# Side-chain swaps in a nanobody against a DUF600 family protein

The target, a DUF600 family protein from Bacillaceae, or possibly one domain of it: MEKELNRLYREVAETVNEMIPEEWEKFYFYAQISETGGGTYFFYNNLRSKEKYKYSVGIPFKYEVDEEEFERKEDSLYKLSKELRNVFKDNQQKTLVLLYDVS

The starting nanobody: QVQLVESGGGLVQPGGSLRLSCAASGFTLSDYINAWFRQAPGKEREGVSWLLDEAGATTYVDSVKDRFTISRHNANNTVYLQMNMLKPEDTAIYYCAALRIYYPGDIVGGSDYWGQGTQVTVSS

Predicted complex (target, then binder):
């Protein structure tokens, strides 16, 4: 269980780091998982404005990113979120929040 | 006994305002991410606003940014959602949530807490 959790945490962090187009200090990764749908989002701060958090959905509208690649990474995060939920065996109220801090 | 209780919902005309309250008992709100979610008929429950840390960092989905404000009063263990410039598309059941933060290295799950919801209807 610990090895599987550490892999999943690392893969979330690596994927989110690739999606953020600037230097960051912290992010909160949020996932809502349901039978009919769901989504993943994250909120991150910039090292220059640590009190202000940006919403991941806004990244493709504010930066020149490959939109198709960005979507594939969102899909990967959703898959990882389902794996994390299964490790914790939480089948109710399908919200997961992870905090990463590079400080 | 642990619970979250929402209040302040109701019927309001487009352009109006409402303030939702969520009182927590049995636990301390500031130990969790405090959030508001909403669910419109036939849609998935979606996050609307988050209060991310004890320093008061907040964030919002774009559709409510600059119209909604989340805040917390630690003394009465209550989180609020001020909703201004309301639109018909804001019509939903609004839920208060206290979300457990998982840190890398955590091997034990925890509990999130959810209210039962309060109806907000924006209609002429």
């Amino acid at each position: 269980m610990e090895k599987e959790l550490n892999r999943l945490y690392r893969e979330v962090a690596e994927t989110v780091n690739e999606m953020i187009p600037e230097e960051w200090e912290k992010f909160y990764f949020y996932a809502q998982i349901s039978e009919t749908g769901g989504g993943t989002y994250f909120f991150y701060n910039n090292l220059r404005s640590k009190e202000k958090y940006k919403y991941s959905v806004g990244i493709p509208f504010k930066y020149e990113v490959d939109e198709e690649e960005f979507e594939r990474k969102e899909d990967s995060l959703y898959k990882l979120s389902k794996e994390l939920r299964n490790v914790f065996k939480d089948n109710q109220q399908k919200t997961l929040v992870l905090l990463y801090d590079v400080s | 006994q642990v619970q979250l209780v929402e209040s302040g919902g109701g019927l309001v005309q487009p352009g109006g305002s409402l303030r939702l309250s969520c009182a927590a008992s049995g636990f301390t709100l500031s130990d969790y991410i405090n959030a508001w979610f909403r669910q419109a008929p036939g849609k998935e429950r979606e996050g609307v606003s988050w209060l991310l840390d004890e320093a008061g960092a907040t964030t919002y989905v774009d559709s409510v940014k600059d119209r909604f404000t989340i805040s917390r009063h630690n003394a009465n263990n209550t989180v609020y959602l001020q909703m201004n410039m309301l639109k018909p598309e804001d019509t939903a059941i609004y839920y208060c949530a206290a979300l457990r933060i998982y840190y890398p290295g955590d091997i034990v799950g925890g509990s999130d807490y959810w209210g039962q919801g309060t109806q907000v209807t924006v209609s002429s």

The site centres on target strands bearing aromatic residues (Tyr28, Tyr30, Tyr41, Phe43) and a hydrophobic stretch from Leu96 to Tyr100, with contributions from loops and a helix. The nanobody's CDR2 covers the aromatic patch, while CDR3 pairs with the hydrophobic strand.

Structures and binding effects alike come from computation, without experimental measurement. Numbering is sequential along each chain, and residues belong to the binder unless labelled as the target's.

## Tyrosine in place of Leu99

This variant is a predicted loss. Leucine rests against target Val97, whereas the tyrosine variant cannot be placed reliably, perhaps because the ring is too large.

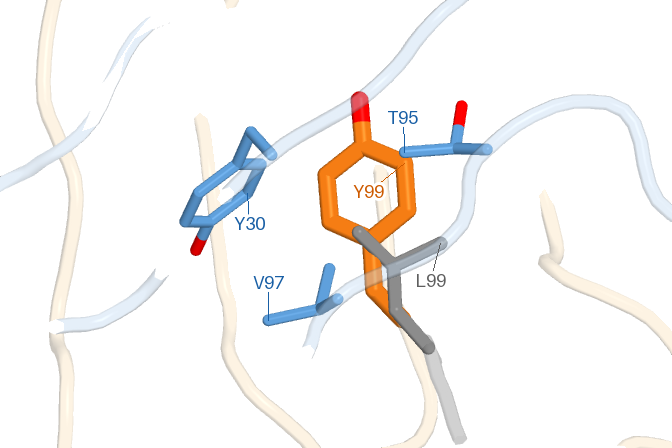
Tyrosine (orange) in place of Leu99 (gray), with target Tyr30, Thr95 and Val97 (blue). These views use one predicted model apiece and draw its polar contacts as dashes; only those that persist from model to model count as bonds in the text.

## Phenylalanine in place of Tyr102, tryptophan in place of Tyr103

A large predicted loss follows. Tyr102 lies against target Phe88, Leu96 and Leu98 and pairs its backbone with target Val97 and Leu99, the latter also touching Tyr103. The variant has no dependable pose, and neither swap can be singled out.

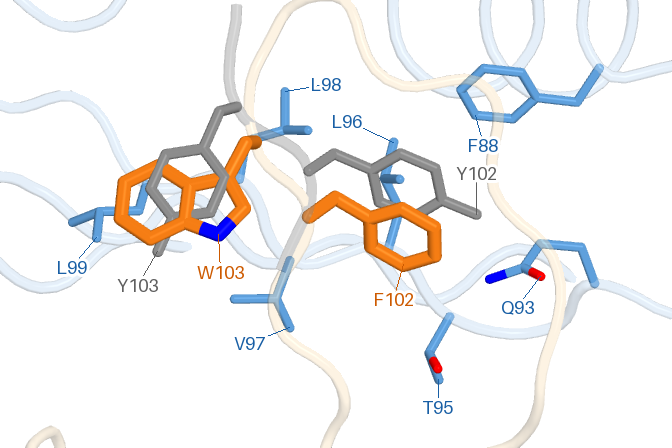
The swaps at 102 and 103, with target Phe88 and Thr95 through Leu99.

## Leucine in place of Asp53, isoleucine in place of Val108

The prediction is essentially unchanged, so the incumbent stays. Ile108 reaches target Tyr9 and Phe88, and Glu54 gains polar contacts, including a salt bridge to target Lys26. Contacts lost by Leu52 may offset these.

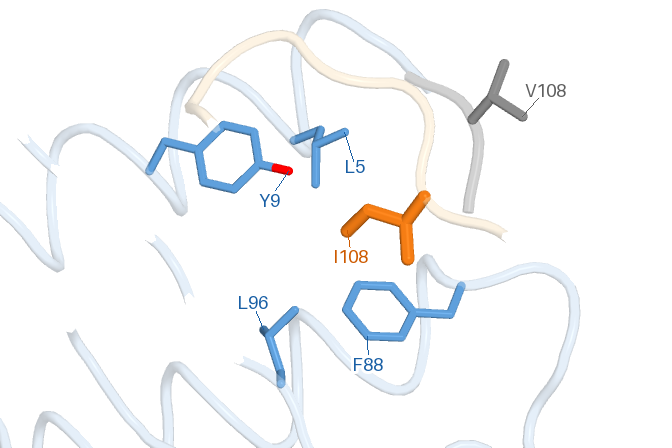
Isoleucine in place of Val108, with target Tyr9 and Phe88.

## Serine in place of Asp53

Serine brings a predicted loss and an uncertain pose. Aspartate only grazes target Tyr28 and Tyr53, so its contacts do not explain the result.

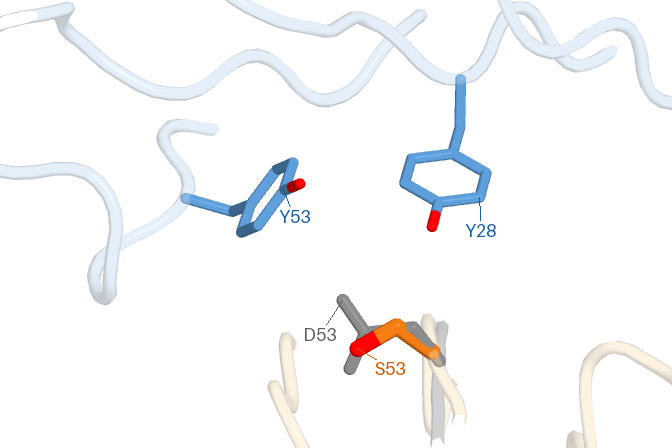
Serine in place of Asp53, with target Tyr28 and Tyr53.

## Isoleucine in place of Thr59, glycine in place of Val108

The pair yields a predicted gain and becomes the incumbent. Threonine meets target Phe43; the larger, nonpolar isoleucine also reaches target Tyr53 and Lys54. Glycine's flexibility may permit the new backbone hydrogen bond between Ile107 and target Lys89. Either swap could be responsible.

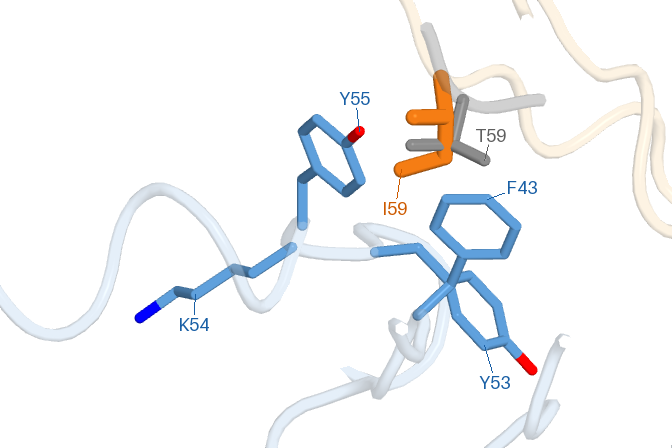
Isoleucine in place of Thr59, with target Phe43, Tyr53 and Lys54.

## Isoleucine in place of Trp50, aspartate in place of Tyr103

The predicted loss is large. Trp50 spans target Tyr41 and Phe43, while isoleucine meets target Tyr30 instead. Aspartate largely surrenders the tyrosine's contact with target Leu99. Both swaps plausibly leave hydrophobic surface uncovered.

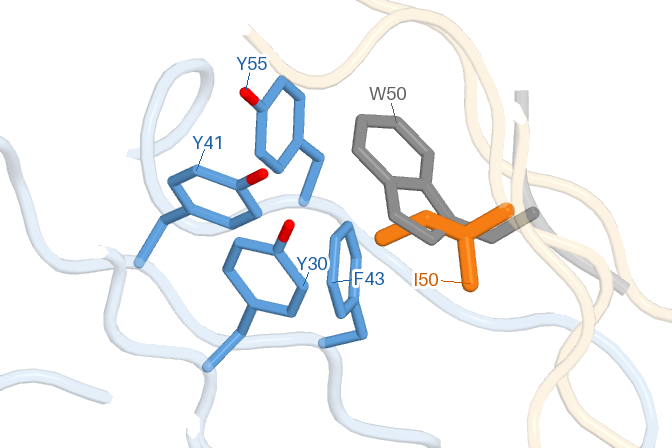
Isoleucine in place of Trp50, with target Tyr30, Tyr41 and Phe43.

## Lysine in place of Ile59, phenylalanine in place of Tyr103

Together these give a predicted loss. Phenylalanine still touches target Leu99, but lysine exchanges target Tyr53 and Lys54 for target Tyr55. Its charge may suit this aromatic patch poorly, though that effect is not isolated.

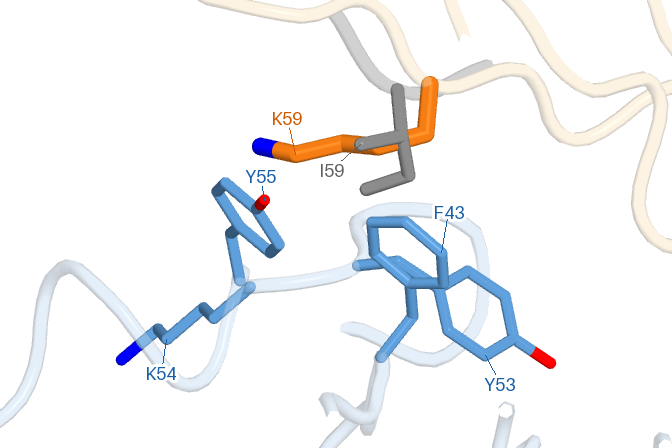
Lysine in place of Ile59, with target Phe43 and Tyr53 through Tyr55.

## Arginine in place of Tyr103

Predicted binding holds level, and the swap is not kept. Arginine preserves contact with target Leu99, suggesting that its long aliphatic stem can substitute for a ring.

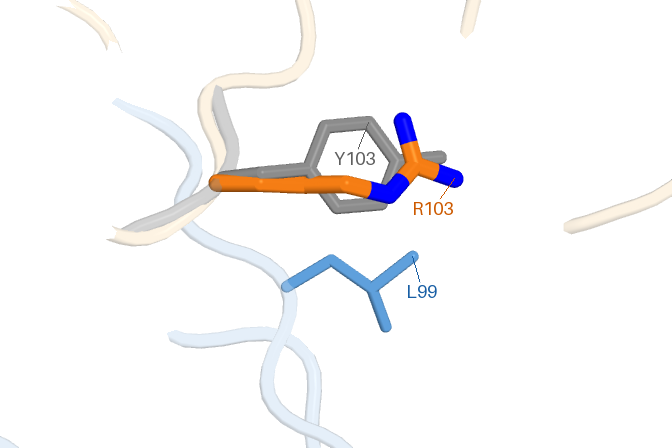
Arginine in place of Tyr103, with target Leu99.

## Threonine in place of Ile107

There is little predicted change, and isoleucine stays. Both side chains meet target Leu5. The backbone hydrogen bond to target Lys89 disappears, so it seems dispensable.

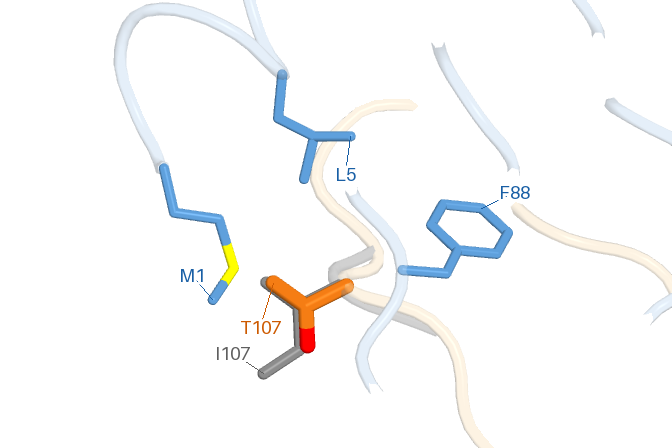
Threonine in place of Ile107, with target Met1, Leu5 and Phe88.

## Phenylalanine in place of Leu52, arginine in place of Tyr103

This variant roughly ties with the incumbent in prediction and is set aside. Phenylalanine retains target Tyr28 and Phe43 but releases target Tyr53. Arginine forms a salt bridge with target Asp101, without net benefit to the pair.

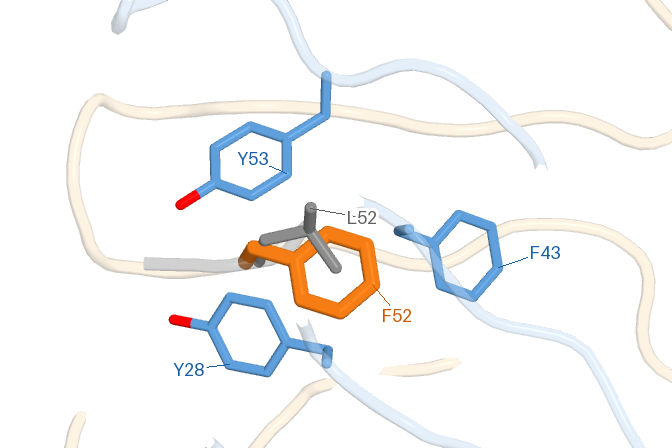
Phenylalanine in place of Leu52, with target Tyr28, Phe43 and Tyr53.

## Aspartate in place of Gly109

The swap is predicted to be neutral and is not retained. Aspartate leans on target Lys89, which glycine only brushes, and neighbouring backbone hydrogen bonds appear. Ile107, however, leaves target Leu5, possibly cancelling any benefit.

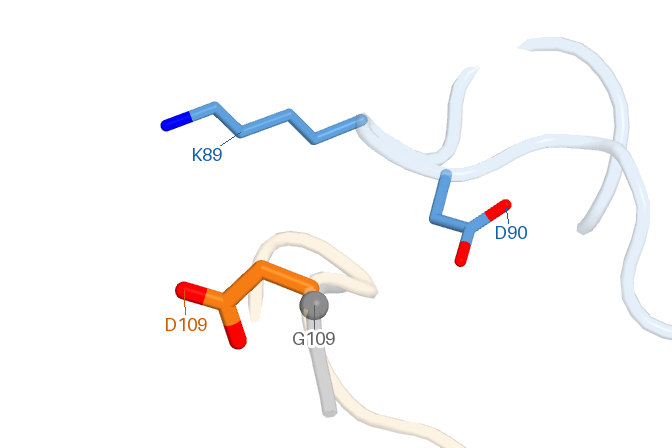
Aspartate in place of Gly109, with target Lys89 and Asp90.

## Serine in place of Ile33, glycine in place of Trp50

The result is a predicted loss. Serine trades packing against target Tyr28 and Val97 for a hydrogen bond to target Tyr30. Glycine offers nothing to replace the indole's cover of target Tyr41 and Phe43, which probably contributes.

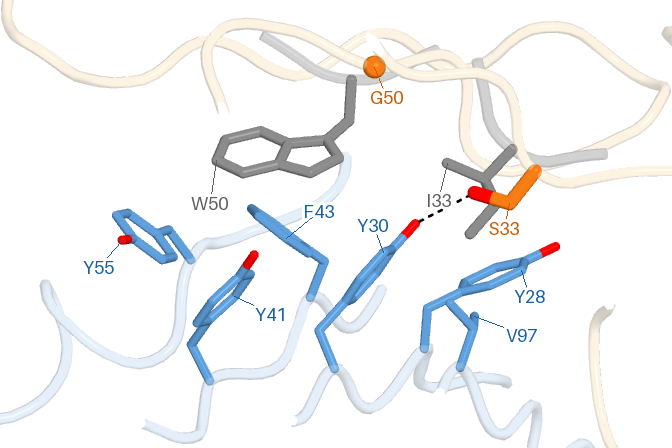
The swaps at 33 and 50, with target Tyr28, Tyr30, Tyr41 and Phe43.

## Glycine in place of Ala57, valine in place of Gly108

This combination produces a predicted loss. Removing alanine's methyl loosens contact with target Tyr53, while restored valine scarcely reaches target Phe88. Lost packing or reduced CDR3 flexibility could be the cause.

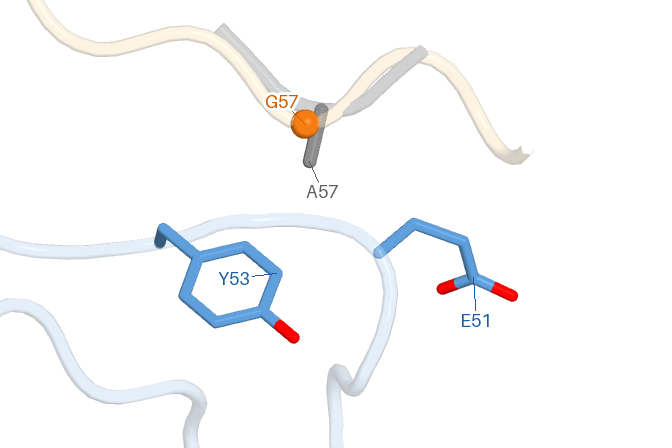
Glycine in place of Ala57, with target Glu51 and Tyr53.

## Alanine in place of Ile33, valine in place of Leu52

A predicted gain makes this the incumbent. Valine keeps leucine's partners, target Tyr28, Phe43 and Tyr53, and adds a backbone hydrogen bond to the first. Alanine gives up most of isoleucine's packing, but Trp50 now reaches target Tyr30. The smaller pair may let CDR2 settle more closely.

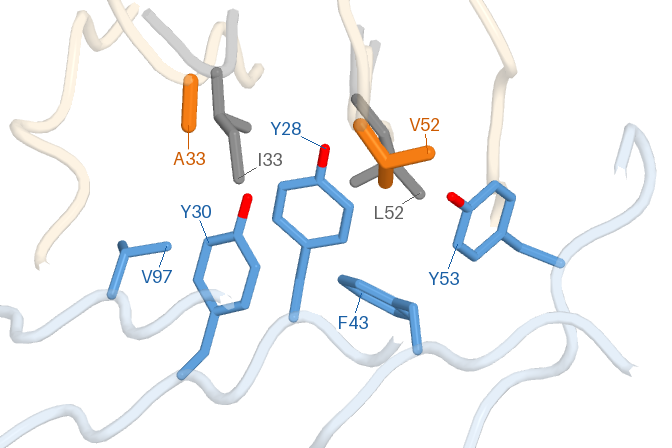
The swaps at 33 and 52, with target Tyr28, Tyr30, Phe43 and Tyr53.

## Tryptophan in place of Val52

Tryptophan causes a large predicted loss. It reaches target Val97 but forfeits target Tyr53 and the hydrogen bond to target Tyr28, while Trp50 leaves target Tyr41. The indole probably crowds a position that accepts smaller hydrophobic groups.

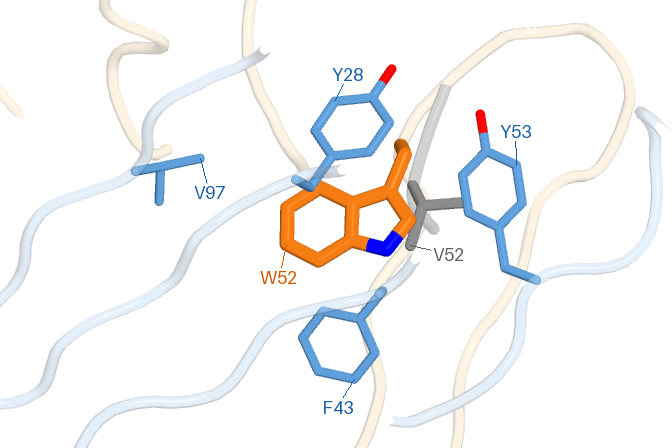
Tryptophan in place of Val52, with target Tyr28, Phe43, Tyr53 and Val97.

## Tryptophan in place of both Gly105 and Gly109

The variant suffers a large predicted loss. Like the glycines, neither tryptophan makes substantial target contact, and Asp106 loses its backbone hydrogen bond to target Tyr9. Added bulk may distort the loop.

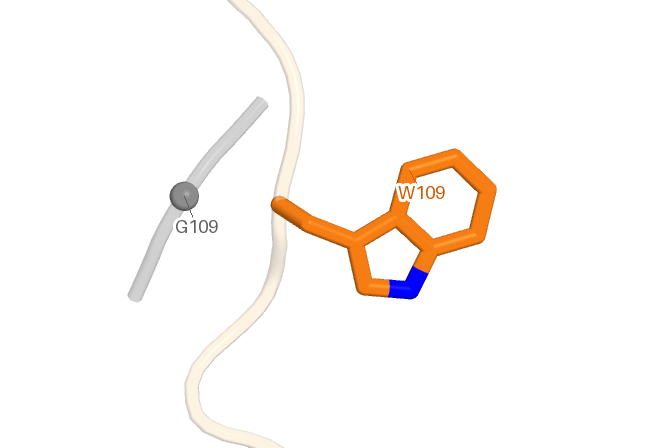
Tryptophan in place of Gly109, with the old binder overlaid on the new pose and no target residue near enough to draw.

## Leucine in place of both Ala57 and Ile101

Here the predicted loss is large. Leu57 adds target Tyr28 and Leu101 firms up contact with target Val97, yet Trp50 leaves target Tyr41 and Val52 leaves target Tyr53. The new packing apparently displaces more useful contacts.

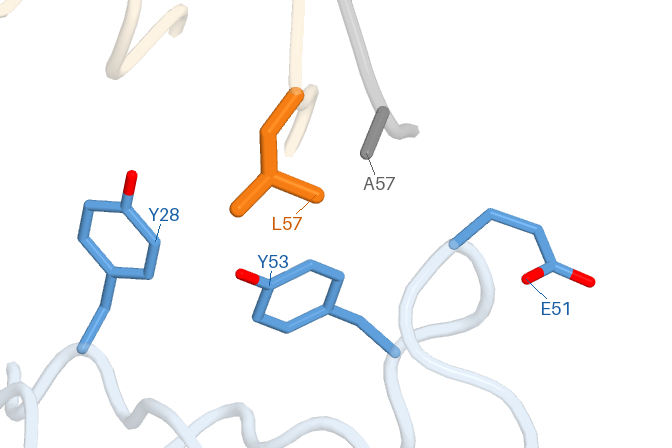
Leucine in place of Ala57, with target Tyr28, Glu51 and Tyr53.

## Isoleucine in place of Arg100

Isoleucine delivers a predicted gain and is kept. Both residues merely skim target Val97, so direct contacts offer no explanation. The effect may be indirect, since Asp53 gains packing against target Tyr53, and Ile59 against target Lys54 and Tyr55.

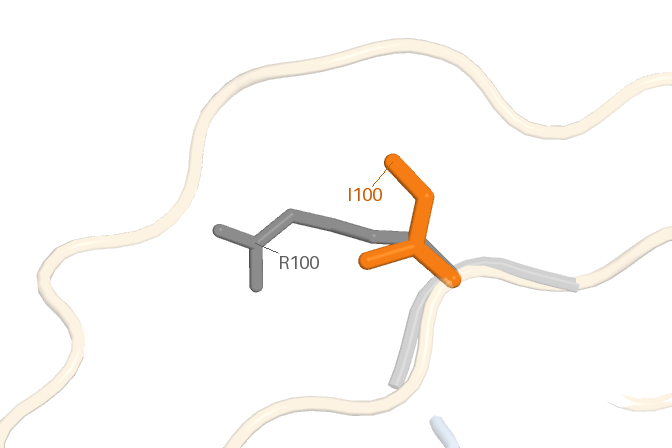
Isoleucine in place of Arg100, with no target residue near enough to draw.

## The resulting design

This last incumbent is the best overall, with a confidently modelled interface and a large predicted gain over the start. It carries Ala33, Val52, Ile59, Ile100 and Gly108.

Its sequence: QVQLVESGGGLVQPGGSLRLSCAASGFTLSDYANAWFRQAPGKEREGVSWLVDEAGATIYVDSVKDRFTISRHNANNTVYLQMNMLKPEDTAIYYCAALIIYYPGDIGGGSDYWGQGTQVTVSS

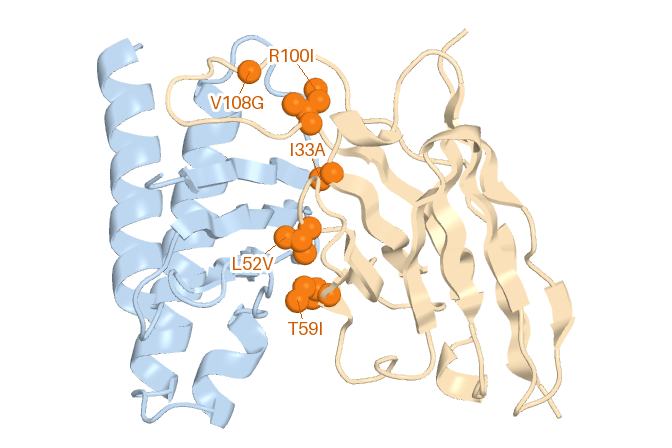
The final complex, with the target pale blue, the binder pale orange and the changed side chains as orange spheres.

## What the predictions favor

On the target's aromatic patch, the predictions favor fitted hydrophobic packing: broad tryptophan at 50, compact valine at 52 alongside alanine at 33, alanine at 57 and isoleucine at 59. Most of these preferences are inferred from paired swaps.

In CDR3, they favor leucine at 99, isoleucine over arginine at 100, and retaining Tyr102, whose backbone pairs with the target strand. Pro104 and Asp106 engage target Tyr9. Position 103 accepts tyrosine or arginine against target Leu99, and 107 accepts isoleucine or threonine against target Leu5.

The predictions discourage tryptophan at 52, serine at 53 and tyrosine at 99, as well as combinations that shrink Trp50 or load CDR3 glycines with bulky rings. Extra hydrogen bonds or salt bridges do not reliably bring a predicted gain.